Target: cupin domain-containing protein from unclassified Nostoc, possibly one domain of a longer chain.

Target sequence: MKKHYCYAIQVNQTPSEEELKDLDIFNYPIWTKEVSDIAQVYDADKLCYFLEGEVLVNPIWGEPVHIKKGDLVTFHAGVSSTWQVKSDVKIHYCYPD

Starting nanobody (the binder): QVQLQESGGGLVQPGGSLRLSCAASGRTFSLHSMGWFRQAPGKGREFVASISRKGDTTDYTDSVKGRFTISRDNAKNTMYLQMNNLKPEDTATYYCARPTLGARTKTEANYKHWGQGTQVTVSS

A model of the two together, with the target as the first chain:
């Protein structure tokens, strides 16, 4: 068995309208957060579509990730990060498992 | 909308093996759990097996446990069902299907996208 390092945060910056419709993403719950600095840890994979806002995500392992309006992002289970919320965010999210 | 296409069905003798494939279109395959269902003539469609989007969690109906193995290759947008030690009661049309994100995978009603089916016949 080979040990793999999973990418903790996967960003799709150009999801097509077809992909978003296929995922039915706009029917999932909305989470919002105003400008702030927050810690985030996920115990399950989380799929997020950013309707509004800008965030700099600083994972404990790996390079900082810049996320903006229109990005479709997967946060993998176990990722630990800080978020610098630069402008108020509005996110559709689901737990795809 | 996603298109699902099964292949690999056929006629096999009892005790034989077949491998079914399900090819999925589009770029969202790796984000979805997947399942296999089957329908014998005159019967309802029944759950066979399911696999999580990463492939690390699987589930099987009791009658196929130990004989069937579900797997997936996300780089190829393909799910598989390896069927060993086939029995006449496994004769059915086999369907691959994709459920709503996060939905329970044993529940047929959670599946909105279906392939057209591939016939598996196990002659006694």
């Amino acid at each position: 068995m080979k040990k793999h390092y999973c990418y903790a945060i996967q960003v799709n910056q150009t999801p097509s309208e077809e992909e978003l419709k296929d995922l039915d993403i706009f029917n999932y719950p909305i989470w919002t957060k105003e400008v702030s600095d927050i810690a985030q840890v996920y115990d399950a994979d989380k799929l997020c579509y950013f309707l509004e806002g800008e965030v700099l995500v600083n994972p404990i392992w790996g390079e900082p990730v810049h996320i903006k309006k229109g990005d479709l992002v997967t946060f993998h289970a176990g990722v630990s990060s800080t978020w610098q919320v630069k402008s108020d965010v509005k996110i559709h999210y689901c737990y795809p498992d | 909308q996603v298109q699902l296409q099964e292949s690999g069905g056929g006629l096999v003798q009892p005790g034989g093996s077949l491998r079914l494939s399900c090819a999925a279109s589009g770029r969202t395959f790796s984000l979805h759990s997947m399942g296999w269902f089957r329908q014998a003539p005159g019967k309802g469609r029944e759950f066979v097996a399911s696999i999580s989007r990463k492939g690390d969690t699987t589930d099987y109906t009791d009658s196929v446990k130990g004989r069937f193995t579900i797997s997936r290759d996300n780089a190829k947008n393909t799910m598989y069902l390896q069927m060993n030690n086939l029995k006449p009661e496994d004769t059915a049309t086999y369907y691959c299907a994709r459920p709503t994100l996060g939905a329970r995978t044993k529940t047929e009603a959670n599946y909105k996208h279906w392939g057209q089916g591939t016939q598996v016949t196990v002659s006694s």

The structures here are models and every effect on binding is computed from them, with nothing yet tested at the bench; residues are numbered sequentially along each chain as shown.

## Step 1: Gly102→Phe

In silico, putting Phe at binder position 102, in CDR3, should lower affinity for the target by a wide margin. The swap was dropped. Gly102 had paired backbone to backbone with the target's Pro96. With Phe there, the model no longer settled on a trustworthy placement. The likely reason is size: glycine has no side chain, and a large ring may not fit so close to the target.

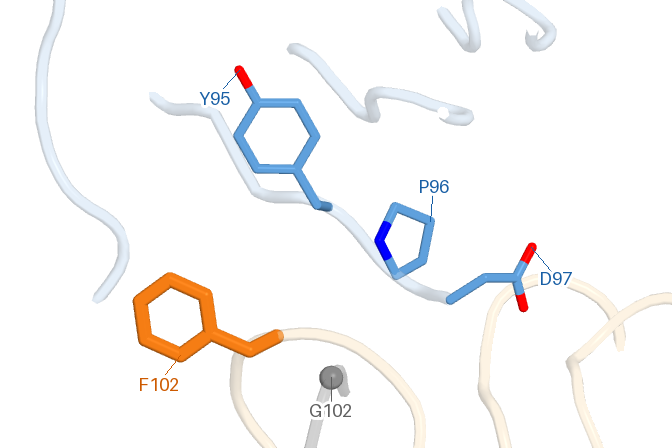
Close-up of Gly102→Phe near target residues Tyr95, Pro96 and Asp97, with the old side chain in gray, the new one in orange and the target's residues in blue. Dashes in these pictures mark polar contacts in a single prediction; the text counts only contacts that most of the models share.

## Step 2: Thr28→Leu / Ser30→Tyr

Variant Thr28→Leu / Ser30→Tyr, both in CDR1: predicted affinity gain. Both swaps were carried into the working design. Thr28 had touched the target's Glu19 and Leu23 and hydrogen-bonded to Asp22. Leu28 gave up that bond but lay against Asn12, Glu19, Leu23 and Leu72. Ser30 had made no lasting contact, whereas Tyr30 packed on Gln10 and hydrogen-bonded to Asn12 and Thr74. Nearby, the binder's Arg27 gained side-chain hydrogen bonds to the backbone of Gln13 and Thr14. More greasy contact and new polar contact probably both helped, but this step can't divide the credit.

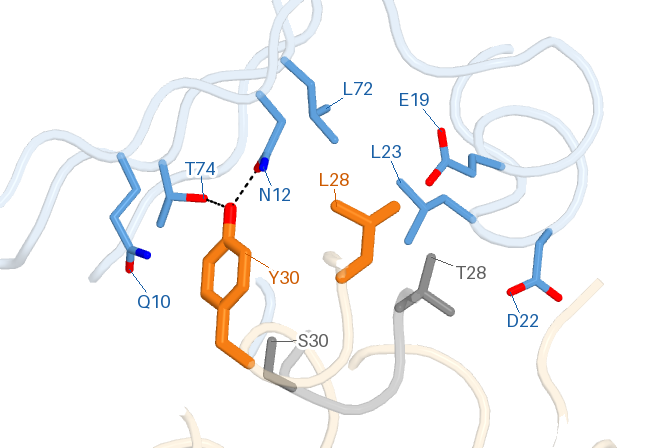
Close-up of Thr28→Leu / Ser30→Tyr with target residues Gln10, Asn12, Glu19, Asp22, Leu23, Leu72 and Thr74.

## Step 3: Lys54→Thr

Lys54→Thr, in CDR2, was a predicted call of worse, and Lys54 stayed. In the working design, Lys54 formed a salt bridge with the target's Asp45 and a hydrogen bond to His76. Thr54 kept neither and found no stable partner. The simplest inference is that a short, uncharged side chain couldn't replace a long, positive one beside an acid.

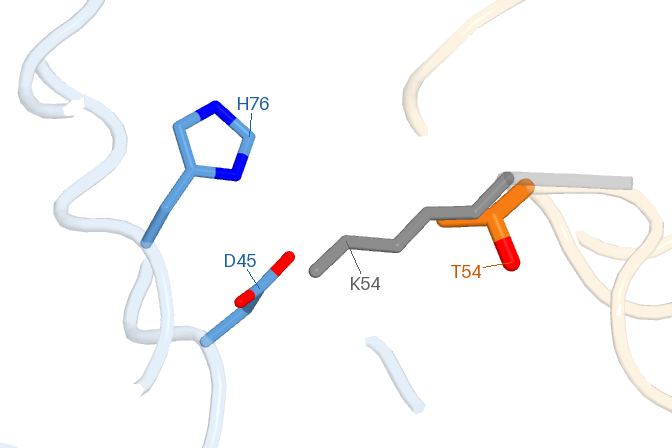
Close-up of Lys54→Thr with target residues Asp45 and His76.

## Step 4: Tyr30→Ser / His32→Phe

In silico, Tyr30→Ser / His32→Phe, both in CDR1, should lower affinity for the target. Neither was kept. Ser30 lost everything Tyr30 had offered: packing on Gln10 and hydrogen bonds to Asn12 and Thr74. Phe32, by contrast, packed properly on Leu23, which His32 had only grazed. Around them, Leu28 lost its contact with Leu72 and Leu31 its contact with Leu23. The loss of the tyrosine may have outweighed the new phenylalanine contact, though the pair alone can't show that.

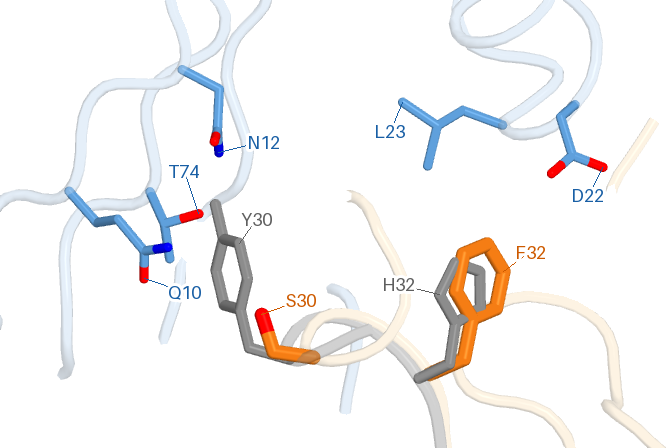
Close-up of Tyr30→Ser / His32→Phe with target residues Gln10, Asn12, Asp22, Leu23 and Thr74.

## Step 5: Lys54→Tyr

Variant Lys54→Tyr: predicted affinity loss, so Lys54 stayed again. This time the new side chain was far from idle. Tyr54 hydrogen-bonded to the target's Asp45 and His76 and packed on both. What it lacked was the positive charge, which suggests that charge next to Asp45 counted for more than added surface. Two neighbors also lost contacts: Arg53 with Asp97, and Leu101 with Tyr28.

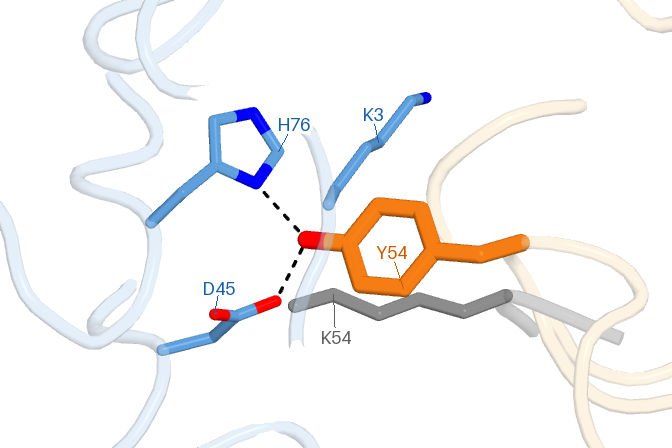
Close-up of Lys54→Tyr with target residues Lys3, Asp45 and His76.

## Step 6: Tyr30→Asn

Tyr30→Asn was a predicted call of worse, and Tyr30 was retained. Asn30 made one hydrogen bond, to the target's Gln10, in place of Tyr30's packing there and its hydrogen bonds to Asn12 and Thr74. Asparagine is polar but small and has no ring, so it probably couldn't cover the same ground.

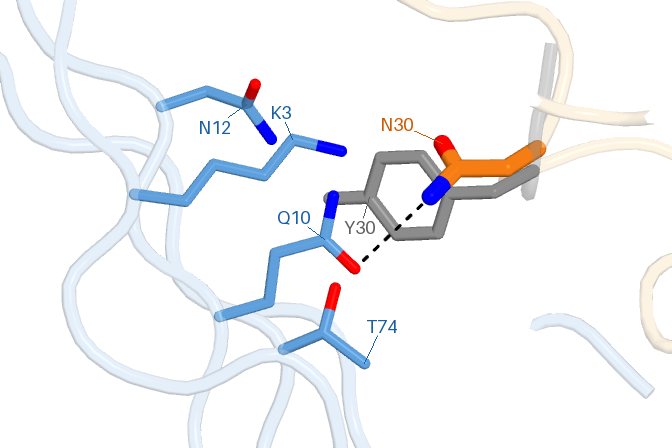
Close-up of Tyr30→Asn with target residues Lys3, Gln10, Asn12 and Thr74.

## Step 7: Arg53→Tyr / Lys54→Arg

In silico, Arg53→Tyr / Lys54→Arg, side by side in CDR2, should lower affinity for the target. The working design was unchanged. Tyr53 still packed on Asp45, Pro96 and Asp97 and hydrogen-bonded to Asp45, but Arg53's salt bridges with the two aspartates were gone. Arg54 kept the salt bridge with Asp45 and lost the hydrogen bond to His76. The lost charge at position 53 is a plausible cause, but the two swaps weren't separated.

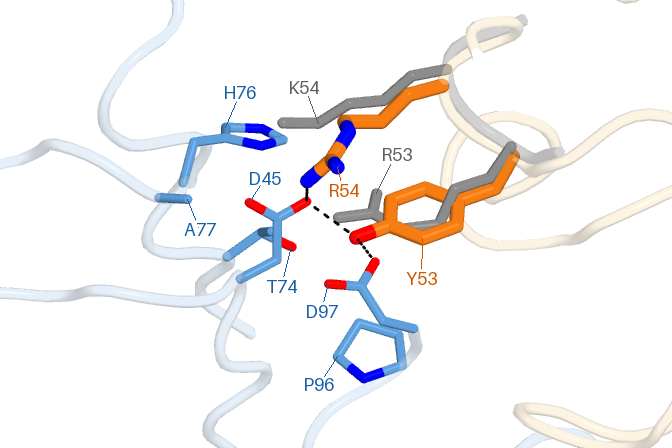
Close-up of Arg53→Tyr / Lys54→Arg with target residues Asp45, Thr74, His76, Ala77, Pro96 and Asp97.

## Step 8: Lys54→Ser

Variant Lys54→Ser: predicted affinity loss, and Lys54 remained. Like Thr54 before it, Ser54 reached no lasting partner on the target, and both the salt bridge with Asp45 and the hydrogen bond to His76 disappeared. Serine is small and neutral, so the same inference about length and charge applies.

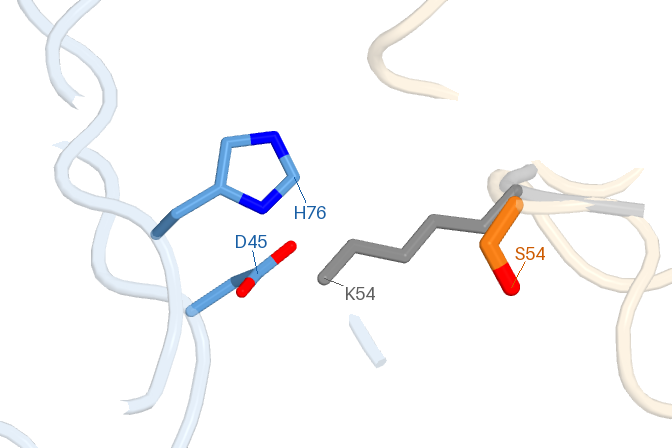
Close-up of Lys54→Ser with target residues Asp45 and His76.

## Step 9: Arg53→Phe

Arg53→Phe was a predicted call of much worse, and Arg53 stayed. Arg53 had packed on the target's Asp45, Pro96 and Asp97 and formed salt bridges with both aspartates. With Phe53 the model gave no placement reliable enough to read contacts from. An uncharged, greasy ring is a poor match for two acids, which may explain the size of the drop.

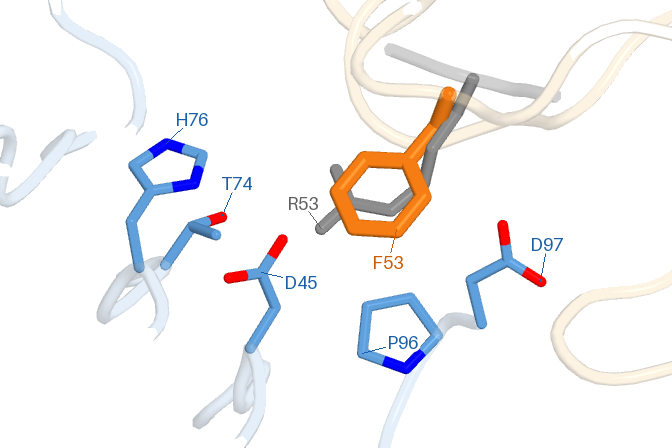
Close-up of Arg53→Phe with target residues Asp45, Thr74, His76, Pro96 and Asp97.

## Step 10: His32→Phe

In silico, His32→Phe should raise affinity for the target. Phe32 joined the working design. His32 had made only marginal contact with the target's Leu23, while Phe32 packed firmly on it, a natural match between two greasy side chains. Leu31 lost its own contact with Leu23 in exchange. This also sheds light on step 4, where the same swap came with the loss of Tyr30: the serine was probably the costly half.

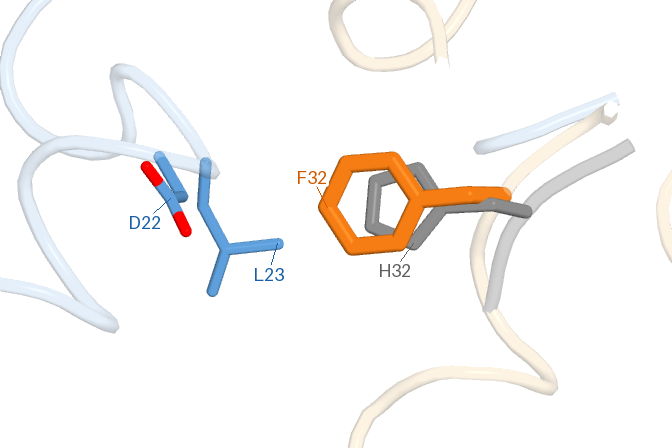
Close-up of His32→Phe with target residues Asp22 and Leu23.

## Step 11: Leu101→Phe

Variant Leu101→Phe, in CDR3: predicted affinity gain, and Phe101 was carried forward. Leu101 had packed on the target's Leu23, Tyr28 and Pro96. Phe101 kept all three and added Cys94, in line with its larger side chain. Leu31 regained contact with Leu23. There were costs, too: Arg53 no longer packed on Asp97, and His113 lost a hydrogen bond to Asp22.

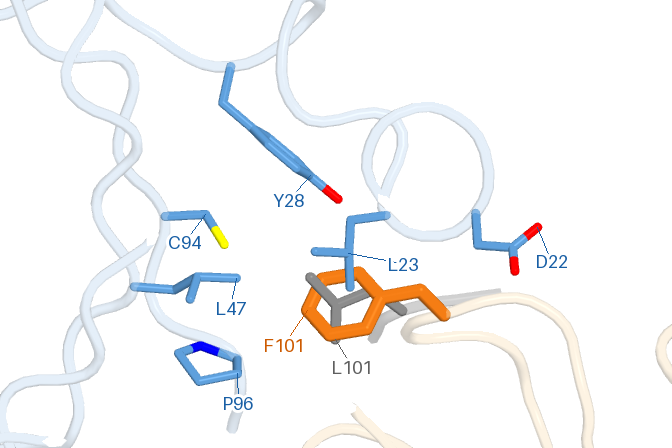
Close-up of Leu101→Phe with target residues Asp22, Leu23, Tyr28, Leu47, Cys94 and Pro96.

## Step 12: Phe101→Ile

Phe101→Ile was a predicted call of much worse, and Phe101 stayed. Ile101 held on to the target's Leu23 and Pro96 but lost Tyr28 and Cys94. Leu31 also lost Leu23, and Phe32 lost Asp22. Arg53's packing on Asp97 and His113's hydrogen bond to Asp22 both came back, yet didn't make up the difference. Isoleucine is greasy enough but smaller and not aromatic, so it probably filled the site less well.

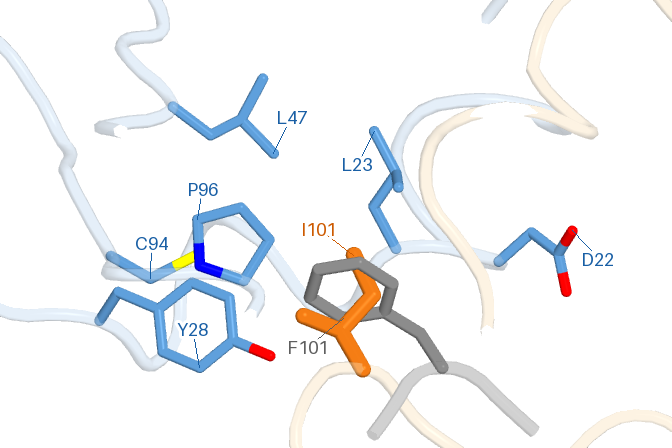
Close-up of Phe101→Ile with target residues Asp22, Leu23, Tyr28, Leu47, Cys94 and Pro96.

## Step 13: Leu28→Ile / Arg53→Gln

In silico, Leu28→Ile / Arg53→Gln, one in CDR1 and one in CDR2, should lower affinity for the target severely. Both were dropped. Ile28 kept Glu19 and Leu23 but lost Asn12 and Leu72. Gln53 hydrogen-bonded to Asp97 and to the backbone of Pro96, without the salt bridges Arg53 had made with Asp45 and Asp97. Arg27 lost its salt bridge with Glu19 as well. Less charge facing the target's acids is a likely factor, but the shares of the two swaps are unknown.

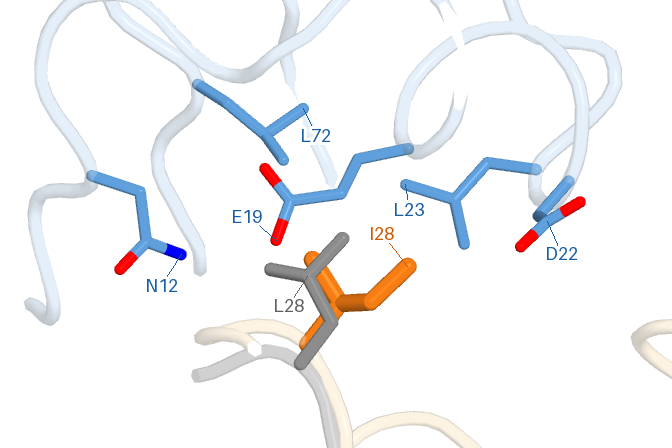
Close-up of the Leu28→Ile swap with target residues Asn12, Glu19, Asp22, Leu23 and Leu72.

## Step 14: Tyr30→Trp

Variant Tyr30→Trp: large predicted affinity loss, and Tyr30 was kept. Trp30 still packed on the target's Gln10 and Thr74 and added His76, but the hydrogen bonds to Asn12 and Thr74 were gone. Arg27, Leu31 and Arg53 each lost a packing contact too. A bulkier ring that disturbs its neighbors would fit this result.

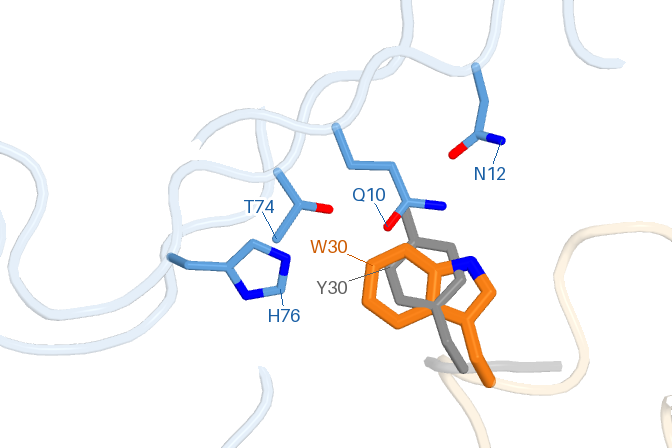
Close-up of Tyr30→Trp with target residues Gln10, Asn12, Thr74 and His76.

## Step 15: Arg27→Ser / Leu28→Ser

Arg27→Ser / Leu28→Ser, adjacent in CDR1, was a predicted call of much worse. Neither was kept. Arg27 had bridged to the target's Glu19 and hydrogen-bonded to the backbone of Gln13 and Thr14; Ser27 offered only hydrogen bonds to Asn12 and Glu19. Ser28 touched Glu19 alone, losing Asn12, Leu23 and Leu72. Charge and greasy surface went together, so their separate costs can't be told apart.

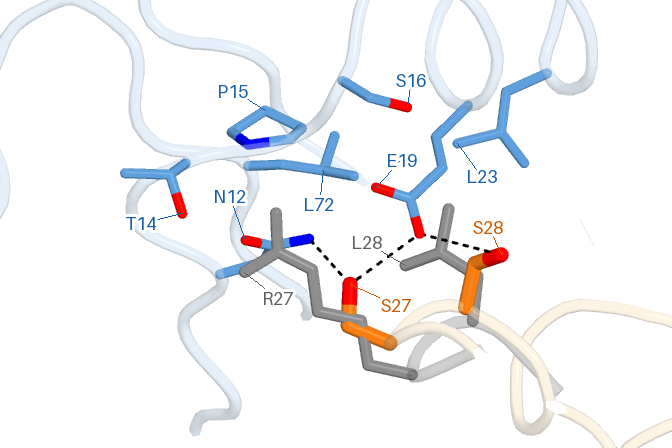
Close-up of Arg27→Ser / Leu28→Ser with target residues Asn12, Thr14, Pro15, Ser16, Glu19, Leu23 and Leu72.

## Step 16: Tyr30→Phe / Phe32→Tyr

In silico, Tyr30→Phe / Phe32→Tyr should lower affinity for the target, so the working design stood. Phe30 still packed on Gln10 and Thr74 but, with no hydroxyl, lost the hydrogen bonds to Asn12 and Thr74. Tyr32 kept Leu23 and lost Asp22. The missing hydroxyl at position 30 may matter, but the paired swap leaves that open.

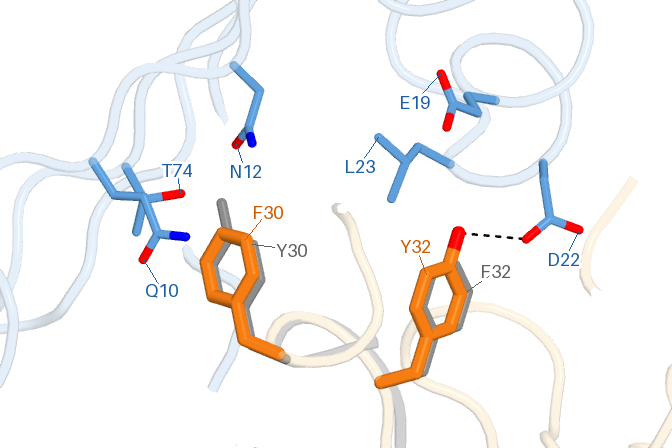
Close-up of Tyr30→Phe / Phe32→Tyr with target residues Gln10, Asn12, Glu19, Asp22, Leu23 and Thr74.

## Step 17: Leu28→Thr

Variant Leu28→Thr: predicted affinity loss, and Leu28 stayed. Thr28 packed only on the target's Glu19, losing Asn12, Leu23 and Leu72. Arg27's salt bridge with Glu19 and Tyr30's hydrogen bond to Asn12 went too. Threonine is smaller and more polar, which probably suits this greasy patch less well.

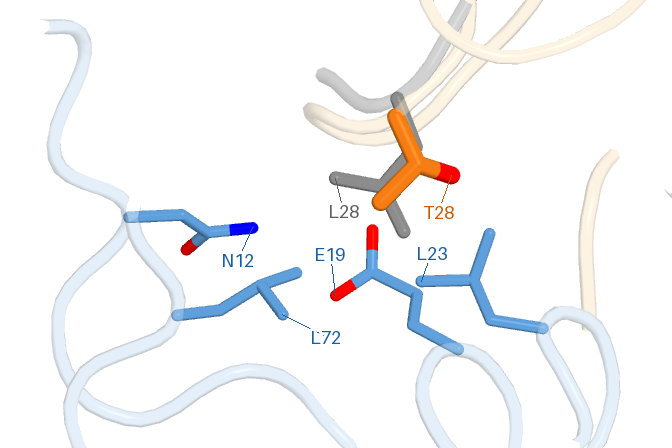
Close-up of Leu28→Thr with target residues Asn12, Glu19, Leu23 and Leu72.

## The design that came out ahead

The best design carried Thr28→Leu / Ser30→Tyr / His32→Phe / Leu101→Phe, and its predicted affinity was far better than the starting nanobody's.

Final nanobody: QVQLQESGGGLVQPGGSLRLSCAASGRLFYLFSMGWFRQAPGKGREFVASISRKGDTTDYTDSVKGRFTISRDNAKNTMYLQMNNLKPEDTATYYCARPTFGARTKTEANYKHWGQGTQVTVSS

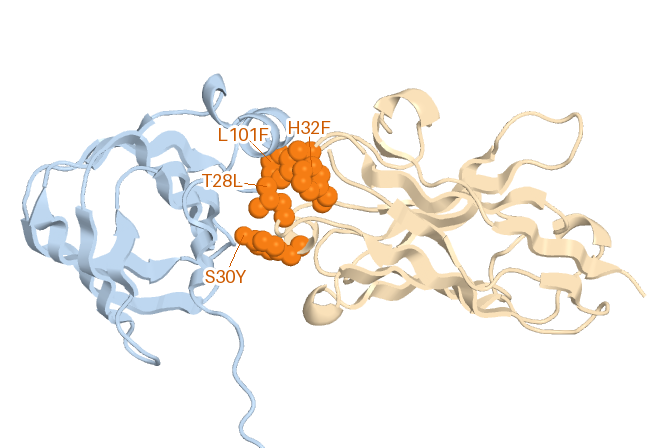
The whole final complex, with the target in pale blue, the binder in pale orange and the side chains that differ from the start as orange spheres.

## What this target wants from a binder

The predictions favor greasy side chains around the target's Leu23. Phe at position 32 improved on His, and Phe at 101 improved on Leu and far outdid Ile. Leu suited position 28 better than Thr; Ile and Ser there also fared badly, but only alongside other swaps.

Position 30 favors Tyr, which combines a ring with hydrogen bonding. Asn and the bulkier Trp were each worse alone, while Ser and Phe were worse in pairs.

Near Asp45 and Asp97, the predictions favor positive charge. Lys54 outdid Thr, Ser and Tyr. Arg53 far outdid Phe, and its Tyr and Gln versions failed only in company. Arg in place of Lys54 was never tried alone. Arg27, facing Glu19, looks useful on its contacts, but was changed only together with Leu28.

The swaps to avoid are neutral replacements at 53 and 54, small ones at 30, and a bulky side chain at Gly102, where Phe was the only one tried.